Engineer: A tyrosine sits midway along a helix near the end of our target, inosine-5-monophosphate dehydrogenase from Pseudomonadota, or possibly one domain of it.

The target sequence is MTPAPSPFIQSLLQRNFVSALPTATIGSIIDLLKEHRIGAVVITDGEGRLAGILSERDIVRALPGRDDLLDDVASSIMTSEVITTGVEATSSELMQAMTENRIRHIPILDGERIIGIVSIGDVVKRLLEKYEIEARHLKEFIYS

Our starting binder, 63 residues in two helices, is SKSEKEEKEKAFAKKQIEKILEEVDYILNNLEDLYESEDEEWKALKKKLEKLKKEFVEKLLAQ

Folding the sequences together gives this model.
């Protein structure tokens, strides 16, 4: 019995998310990040279960002192203890989680199945849309 | 007949604008640390947030 997605999560599920295996090279991960214009890739095992997350920040942090980083595998630098969220999360709850944990991306799980990923950009964009709608509605109370 | 209801509705709207401004300020003051200073996505979002804040402040001052 799966709870219904929040309106925020439901809007994110309209898009495909990008994933890679732990054995993918970091060079190939960089290609995925560039191609899809995203800041992180979910790392999944051969059965689609969450193994980790690998971000642009992780790659930049790993660069000093490593001339052949591009040939290393994702699992060598990925974050394996991943903070995740469920289908009911709201944008405000996710903003708080990202701020408290100092993270920019959170995989979305339905049970053990990965169904998406949310970024801090997604959260801020949602809040902006909410505020813009509220601004239009409040105009009627102030100027009428 | 309409004056008291209008005052109550304007007070409600003012409180809602103030609440939104607090949330926008929280984002501007606390989320920048999660972005790199040269992050193009953050630059675009920050600009939109600042524009929205200005619009809400102007609405409060027009009261």
């Amino acid at each position: 019995m799966t709870p219904a997605p929040s309106p925020f999560i439901q809007s994110l599920l309209q898009r495909n998310f990008v994933s890679a295996l732990p054995t993918a090279t970091i060079g190939s991960i960089i290609d995925l990040l560039k191609e899809h214009r995203i800041g992180a890739v979910v790392i999944t095992d051969g059965e689609g279960r969450l193994a980790g997350i690998l971000s642009e920040r992780d790659i930049v942090r790993a660069l000093p002192g490593r001339d052949d980083l591009l040939d290393d595998v994702a699992s060598s630098i990925m974050t394996s203890e991943v903070i995740t969220t469920g289908v009911e999360a709201t944008s405000s709850e996710l903003m708080q989680a990202m701020t408290e944990n100092r993270i920019r991306h959170i995989p979305i799980l339905d049970g053990e199945r990965i169904i998406g990923i949310v970024s801090i950009g997604d959260v801020v964009k949602r809040l902006l849309e909410k505020y813009e709608i509220e601004a239009r509605h409040l105009k009627e109370f102030i100027y009428s | 007949s309409k004056s008291e209801k209008e005052e109550k509705e304007k007070a409600f709207a003012k409180k809602q604008i103030e609440k939104i401004l607090e949330e926008v300020d929280y984002i501007l003051n606390n989320l920048e640390d999660l972005y790199e200073s040269e992050d193009e996505e953050w630059k675009a979002l920050k600009k939109k947030l600042e524009k929205l804040k200005k619009e809400f402040v102007e609405k409060l001052l027009a009261q």

How does it sit?

Analyst: Both binder helices touch that tyrosine, the target's Y131, while the turn between them lies near the target's R104 and I120. Every structure and binding effect here is a computed best guess, not a measurement.

Engineer: The first design is N30S+K59L. Binder N30 has no steady contact, and K59 only grazes the target's Y143. Predicted binding: up, down or flat?

Analyst: Up, by a lot, so this becomes the incumbent. S30 hydrogen-bonds to the target's T99, L59 packs against A135, K139 and I142, and binder D39 gains a salt bridge to R104. Leucine plausibly suits that largely nonpolar patch better than lysine, though either swap could be responsible.

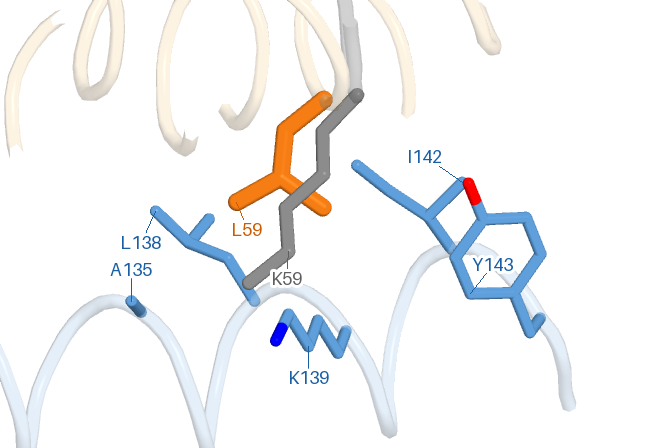
K59L beside A135, L138, K139, I142 and Y143, with the old side chain gray, the new one orange and target residues blue. In every panel, a dashed line is a polar contact in that particular model; the text goes by what most predictions agree on, which may be fewer bonds.

Engineer: Binder I17 rests on the target's L138. Is predicted binding lost with I17K?

Analyst: Yes, it falls sharply. No reliable pose emerges, so the new contacts are unknown. A charge probably fits poorly against that leucine.

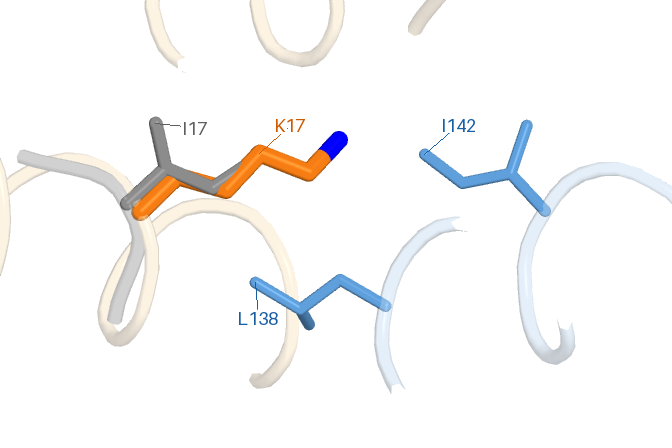
I17K near the target's L138 and I142.

Engineer: Binder I20 lies against the target's Y131 and E134, and E36 brushes R104. How is predicted binding affected by I20K+E36G?

Analyst: Negatively. K20 keeps both neighbours and forms a salt bridge with E134, but G36 makes no steady contact and S30 loses its hydrogen bond to T99. Lysine may cover the ring less well, or glycine may loosen the loop.

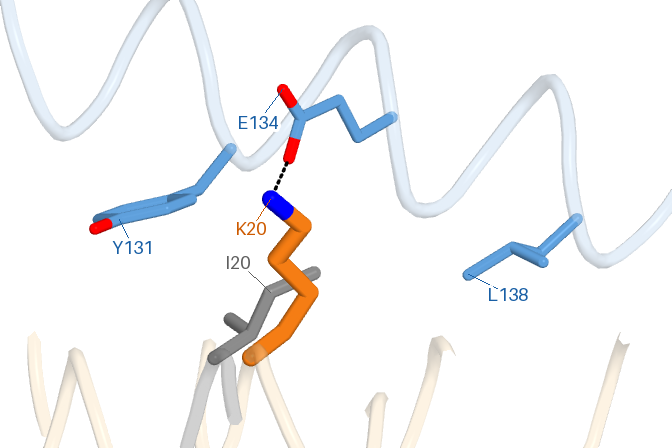
I20K with the target's Y131, E134 and L138.

Engineer: Binder E55 forms a salt bridge with the target's K139. For E55D, which direction is expected?

Analyst: Downward: binding deteriorates. D55 has no lasting contact, and binder I17 slips off L138. Aspartate keeps the charge but is one carbon shorter, apparently too short to reach the lysine.

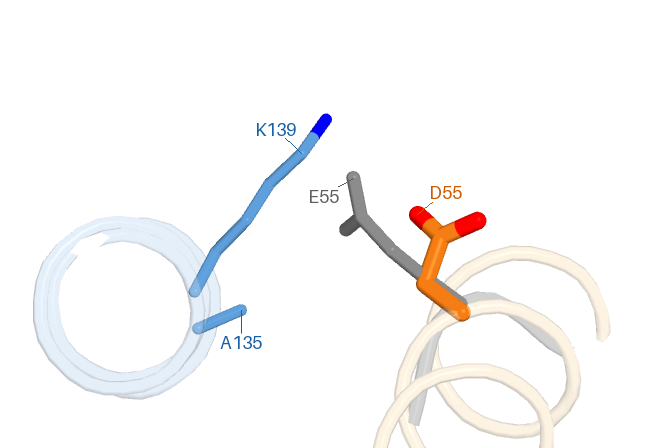
E55D with the target's A135 and K139.

Engineer: Binder F56 packs against the target's Y131, A135 and L138. What would you anticipate from F56Y?

Analyst: A predicted improvement, and the incumbent takes this swap. Y56 keeps that packing and hydrogen-bonds to the backbone of Y131 and A135, while binder L34 gains a backbone hydrogen bond with R57. The hydroxyl likely anchors a ring that already fits.

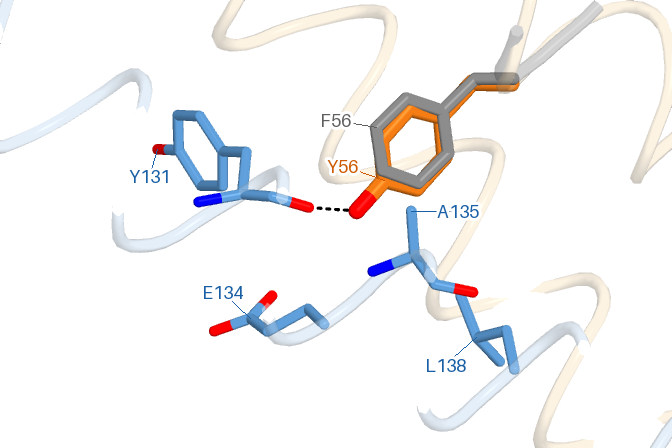
F56Y among the target's Y131, E134, A135 and L138.

Engineer: Binder I17 touches the target's L138, L31 touches I120 and V124, and A62 touches Y143. Say whether I17M+L31I+A62F raises predicted binding.

Analyst: It doesn't; it lowers it greatly. M17 and F62 both add contact with I142, I31 trades V124 for M95, and the D39 salt bridge to R104 goes. Isoleucine's branching near the backbone may fit poorly at 31, but the contacts single out no culprit.

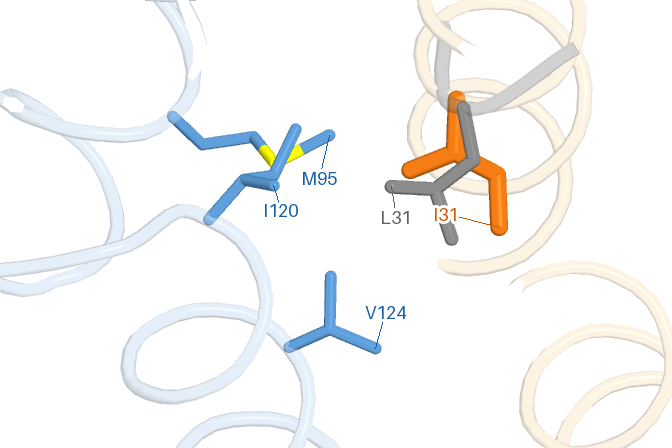
L31I with the target's M95, I120 and V124.

Engineer: Binder E9 lies on the target's F141, Y56 holds Y131, A135 and L138, and L59 meets A135, K139 and I142. After E9Y+Y56K+L59K, is predicted binding up, down or flat?

Analyst: Far down. Y9 stays on F141, but K56 exchanges the ring's packing and hydrogen bonds for a salt bridge with E132, and K59 finds no stable partner. A charge pair seems a poor replacement for that nonpolar surface.

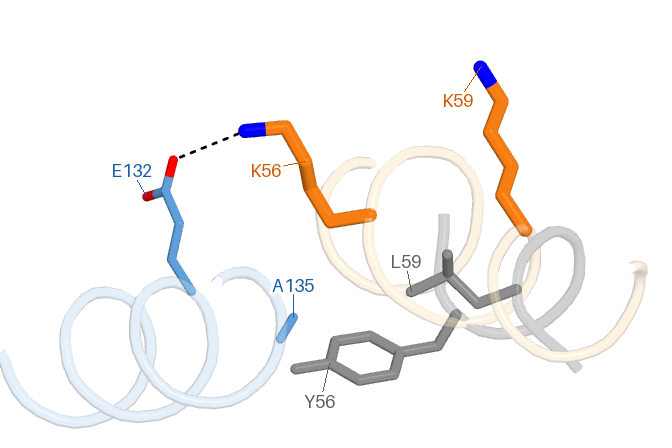
Y56K+L59K near the target's E132 and A135, with the old binder laid onto the new pose.

Engineer: Binder Q16 has no steady contact now, and D33 skims the target's R102. Does Q16F+D33I cost binding in the prediction?

Analyst: Yes, binding declines. F16 reaches L138 and I33 packs on R102, but binder L31 leaves I120 and V124. The gains at the edge may not repay that loss.

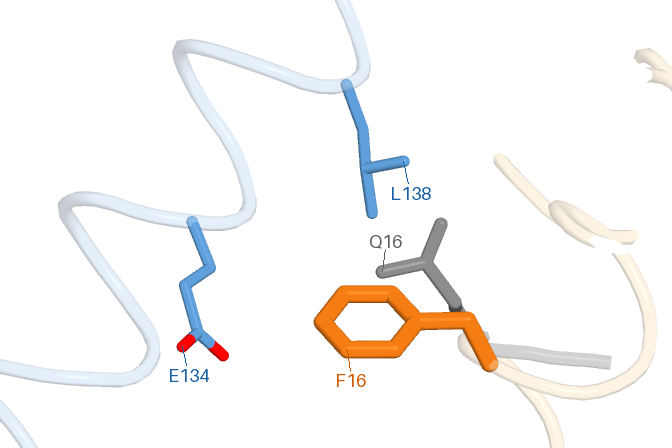
Q16F near the target's E134 and L138.

Engineer: Binder L34 nestles against the target's R102, I103 and I120, with backbone hydrogen bonds to R57 and R104. How does L34W affect modelled binding?

Analyst: Very negatively. W34 retains only I120 and the R104 bond. Binder S30 loses its bond to T99, and L31 comes off V124. Tryptophan is probably too bulky here and shifts its neighbours.

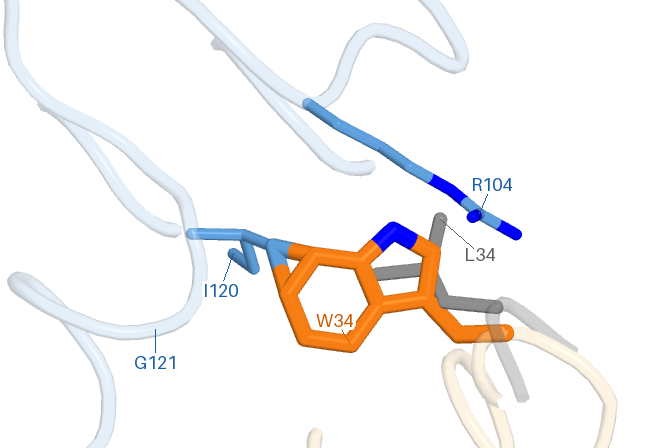
L34W by the target's R104, I120 and G121, with the old binder laid onto the new pose.

Engineer: Binder L31 covers the target's I120 and V124, E55 pairs with K139, and L59 meets A135, K139 and I142. Which way does the prediction move for L31F+E55R+L59I?

Analyst: Steeply downward. F31 loses V124, and I59 loses I142 despite a new backbone hydrogen bond with Y143. R55 pairs with E132 instead of K139, but sits near the like-charged R136. Repulsion and poorer packing could both contribute.

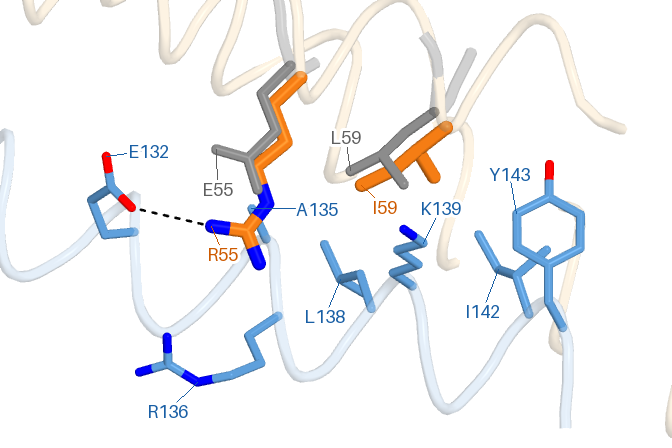
E55R+L59I with the target's E132, A135, R136, L138, K139, I142 and Y143.

Engineer: Binder I20 contacts the target's Y131 and E134, while Y56 packs on Y131, A135 and L138. What do you expect from I20M+Y56W?

Analyst: A large predicted decline. M20 adds A135, but W56 loses L138 and tyrosine's hydrogen bonds to the target backbone. Binder L52 also leaves L128 and Y131, and the E55 salt bridge breaks. The bigger ring may displace the second helix.

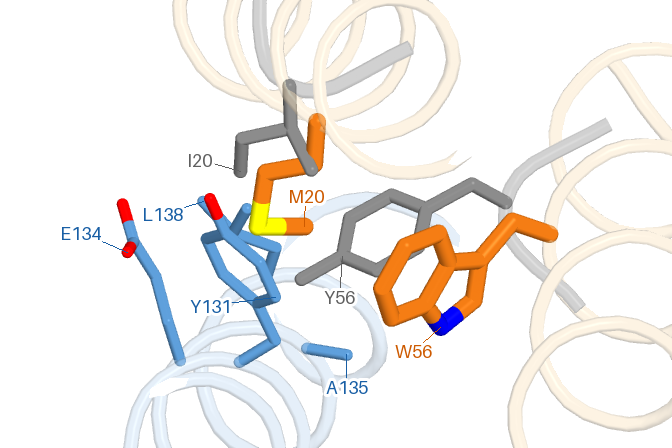
I20M+Y56W beside the target's Y131, E134, A135 and L138.

Engineer: Now Y35W+Y56W. Binder Y35 leans on the target's R104 and I120, and Y56 sits as before. Does this raise predicted binding?

Analyst: It doesn't; it lowers it substantially. W35 keeps both partners, whereas W56 moves off Y131 toward E134, again without the hydrogen bonds. Two declines cast suspicion on W56, though it never appears alone.

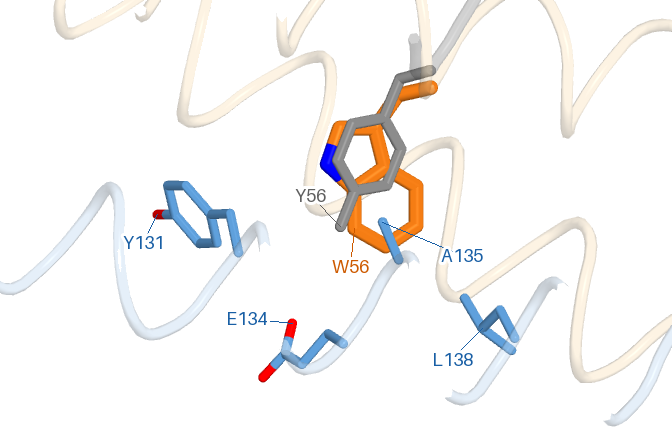
Y56W with the target's Y131, E134, A135 and L138.

Engineer: Binder I27 touches the target's M95, V124 and L127, and L34 sits against R102, I103 and I120. Up, down or flat for I27F+L34R?

Analyst: Far down, by the prediction. F27 loses V124, and R34 hardly reaches R102, giving up the leucine's other contacts. Arginine is likely unwelcome among the target's R57, R102 and R104.

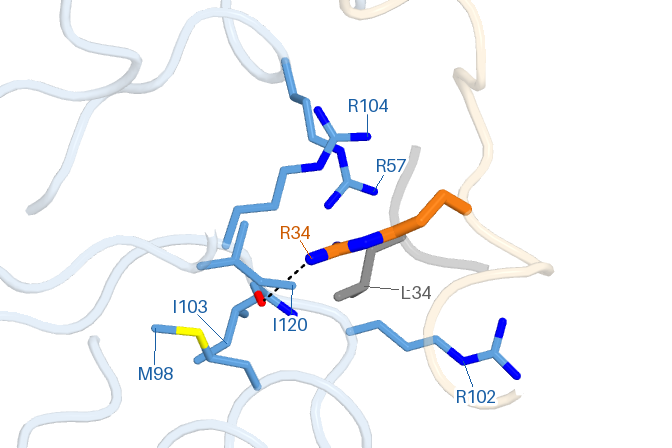
L34R near the target's R57, M98, R102, I103, R104 and I120.

Engineer: Binder V24 grazes the target's Y131, I27 touches M95, V124 and L127, and L45 touches V124. Is predicted binding lost with V24I+I27V+L45F?

Analyst: No, it's gained, and all three swaps join the incumbent. I24 packs on Y131, V27 keeps only M95, and F45 spreads across G121, V124, K125 and L128. Glycine's missing side chain plausibly leaves room for the ring, though the credit can't be divided. The gain comes despite losing the L34 bond to R57 and the D39 salt bridge.

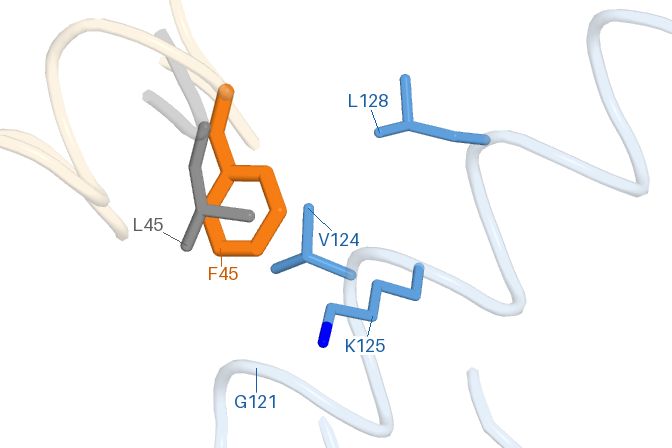
L45F against the target's G121, V124, K125 and L128.

Engineer: Binder I20 meets the target's Y131 and E134, L31 meets M95, I120 and V124, and L52 meets Y131 and E132. What does I20H+L31W+L52E do to computed binding?

Analyst: It hurts badly. H20 and E52 keep their neighbours, but E52 puts a negative charge beside E132, and W31 has no steady contact. Repulsion and an oversized ring are both plausible causes.

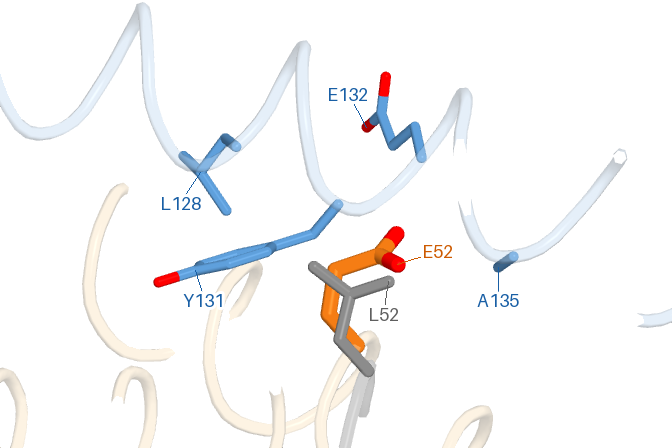
L52E with the target's L128, Y131, E132 and A135.

Engineer: Binder L34 now packs on the target's R102 and I120, its backbone bonded to R104. Y56 still holds Y131, A135 and L138. Which direction is predicted for L34Y+Y56M?

Analyst: Strongly downward. Y34 adds packing on T99 and R104 and hydrogen bonds to the backbone of I103 and R104. But M56 keeps only A135, while binder I20 stops packing on Y131 and E23 loses its hydrogen bond to it. The weakened hold on Y131 may outweigh those additions.

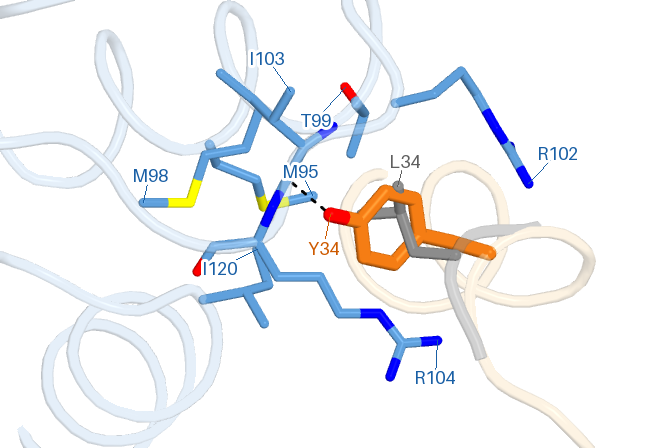
L34Y among the target's M95, M98, T99, R102, I103, R104 and I120.

Engineer: With L34 in that same spot, binder L59 spans the target's A135, L138, K139, I142 and Y143. What would you anticipate from L34D+L59K?

Analyst: A large predicted decline. D34 forms salt bridges with R57 and R104, but binder L31 loses M95, I120 and V124, and K59 keeps only A135 and I142. Again, charge pairs seem not to compensate for lost packing.

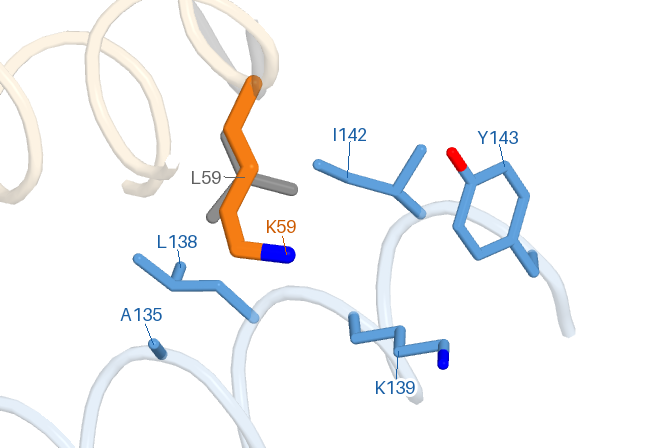
L59K beside the target's A135, L138, K139, I142 and Y143.

Engineer: Which design comes out best overall?

Analyst: The one carrying V24I+I27V+N30S+L45F+F56Y+K59L. It is predicted to bind far better than the start, with a confidently modelled interface.

Its sequence is SKSEKEEKEKAFAKKQIEKILEEIDYVLNSLEDLYESEDEEWKAFKKKLEKLKKEYVELLLAQ

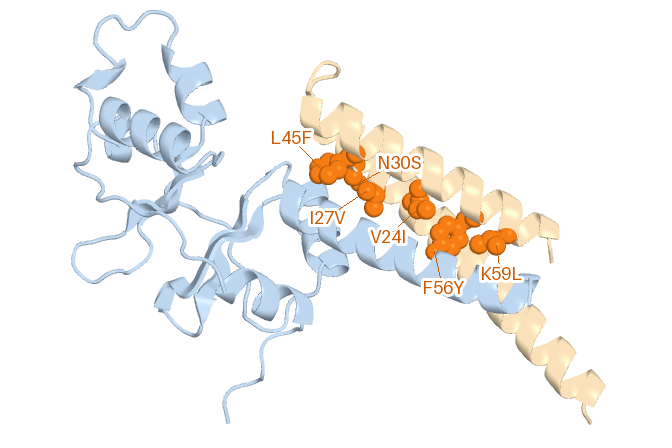
The final complex, with the target pale blue, the binder pale orange and side chains that differ from the start as orange spheres.

Engineer: So what does this target want from a binder?

Analyst: The predictions favor nonpolar packing along the Y131 helix, with a few well-placed polar anchors. Binder I20, I24, L49 and L52 surround Y131, and E23 hydrogen-bonds to it. Position 56 wants tyrosine, for both ring and hydroxyl. Position 17 wants a nonpolar side chain against L138, and 55 a glutamate long enough to reach K139. Near I120, leucines are favored at 31 and 34. Serine at 30 by T99, valine at 27 by M95, phenylalanine at 45 over G121 and leucine at 59 by I142 are favored too, though each arrives with other swaps.

The predictions argue against lysine at 17 and tryptophan at 34. Less certainly, they argue against big rings at 31, tryptophan at 56, like charges near E132 or the target's arginines, and trading nonpolar packing for salt bridges.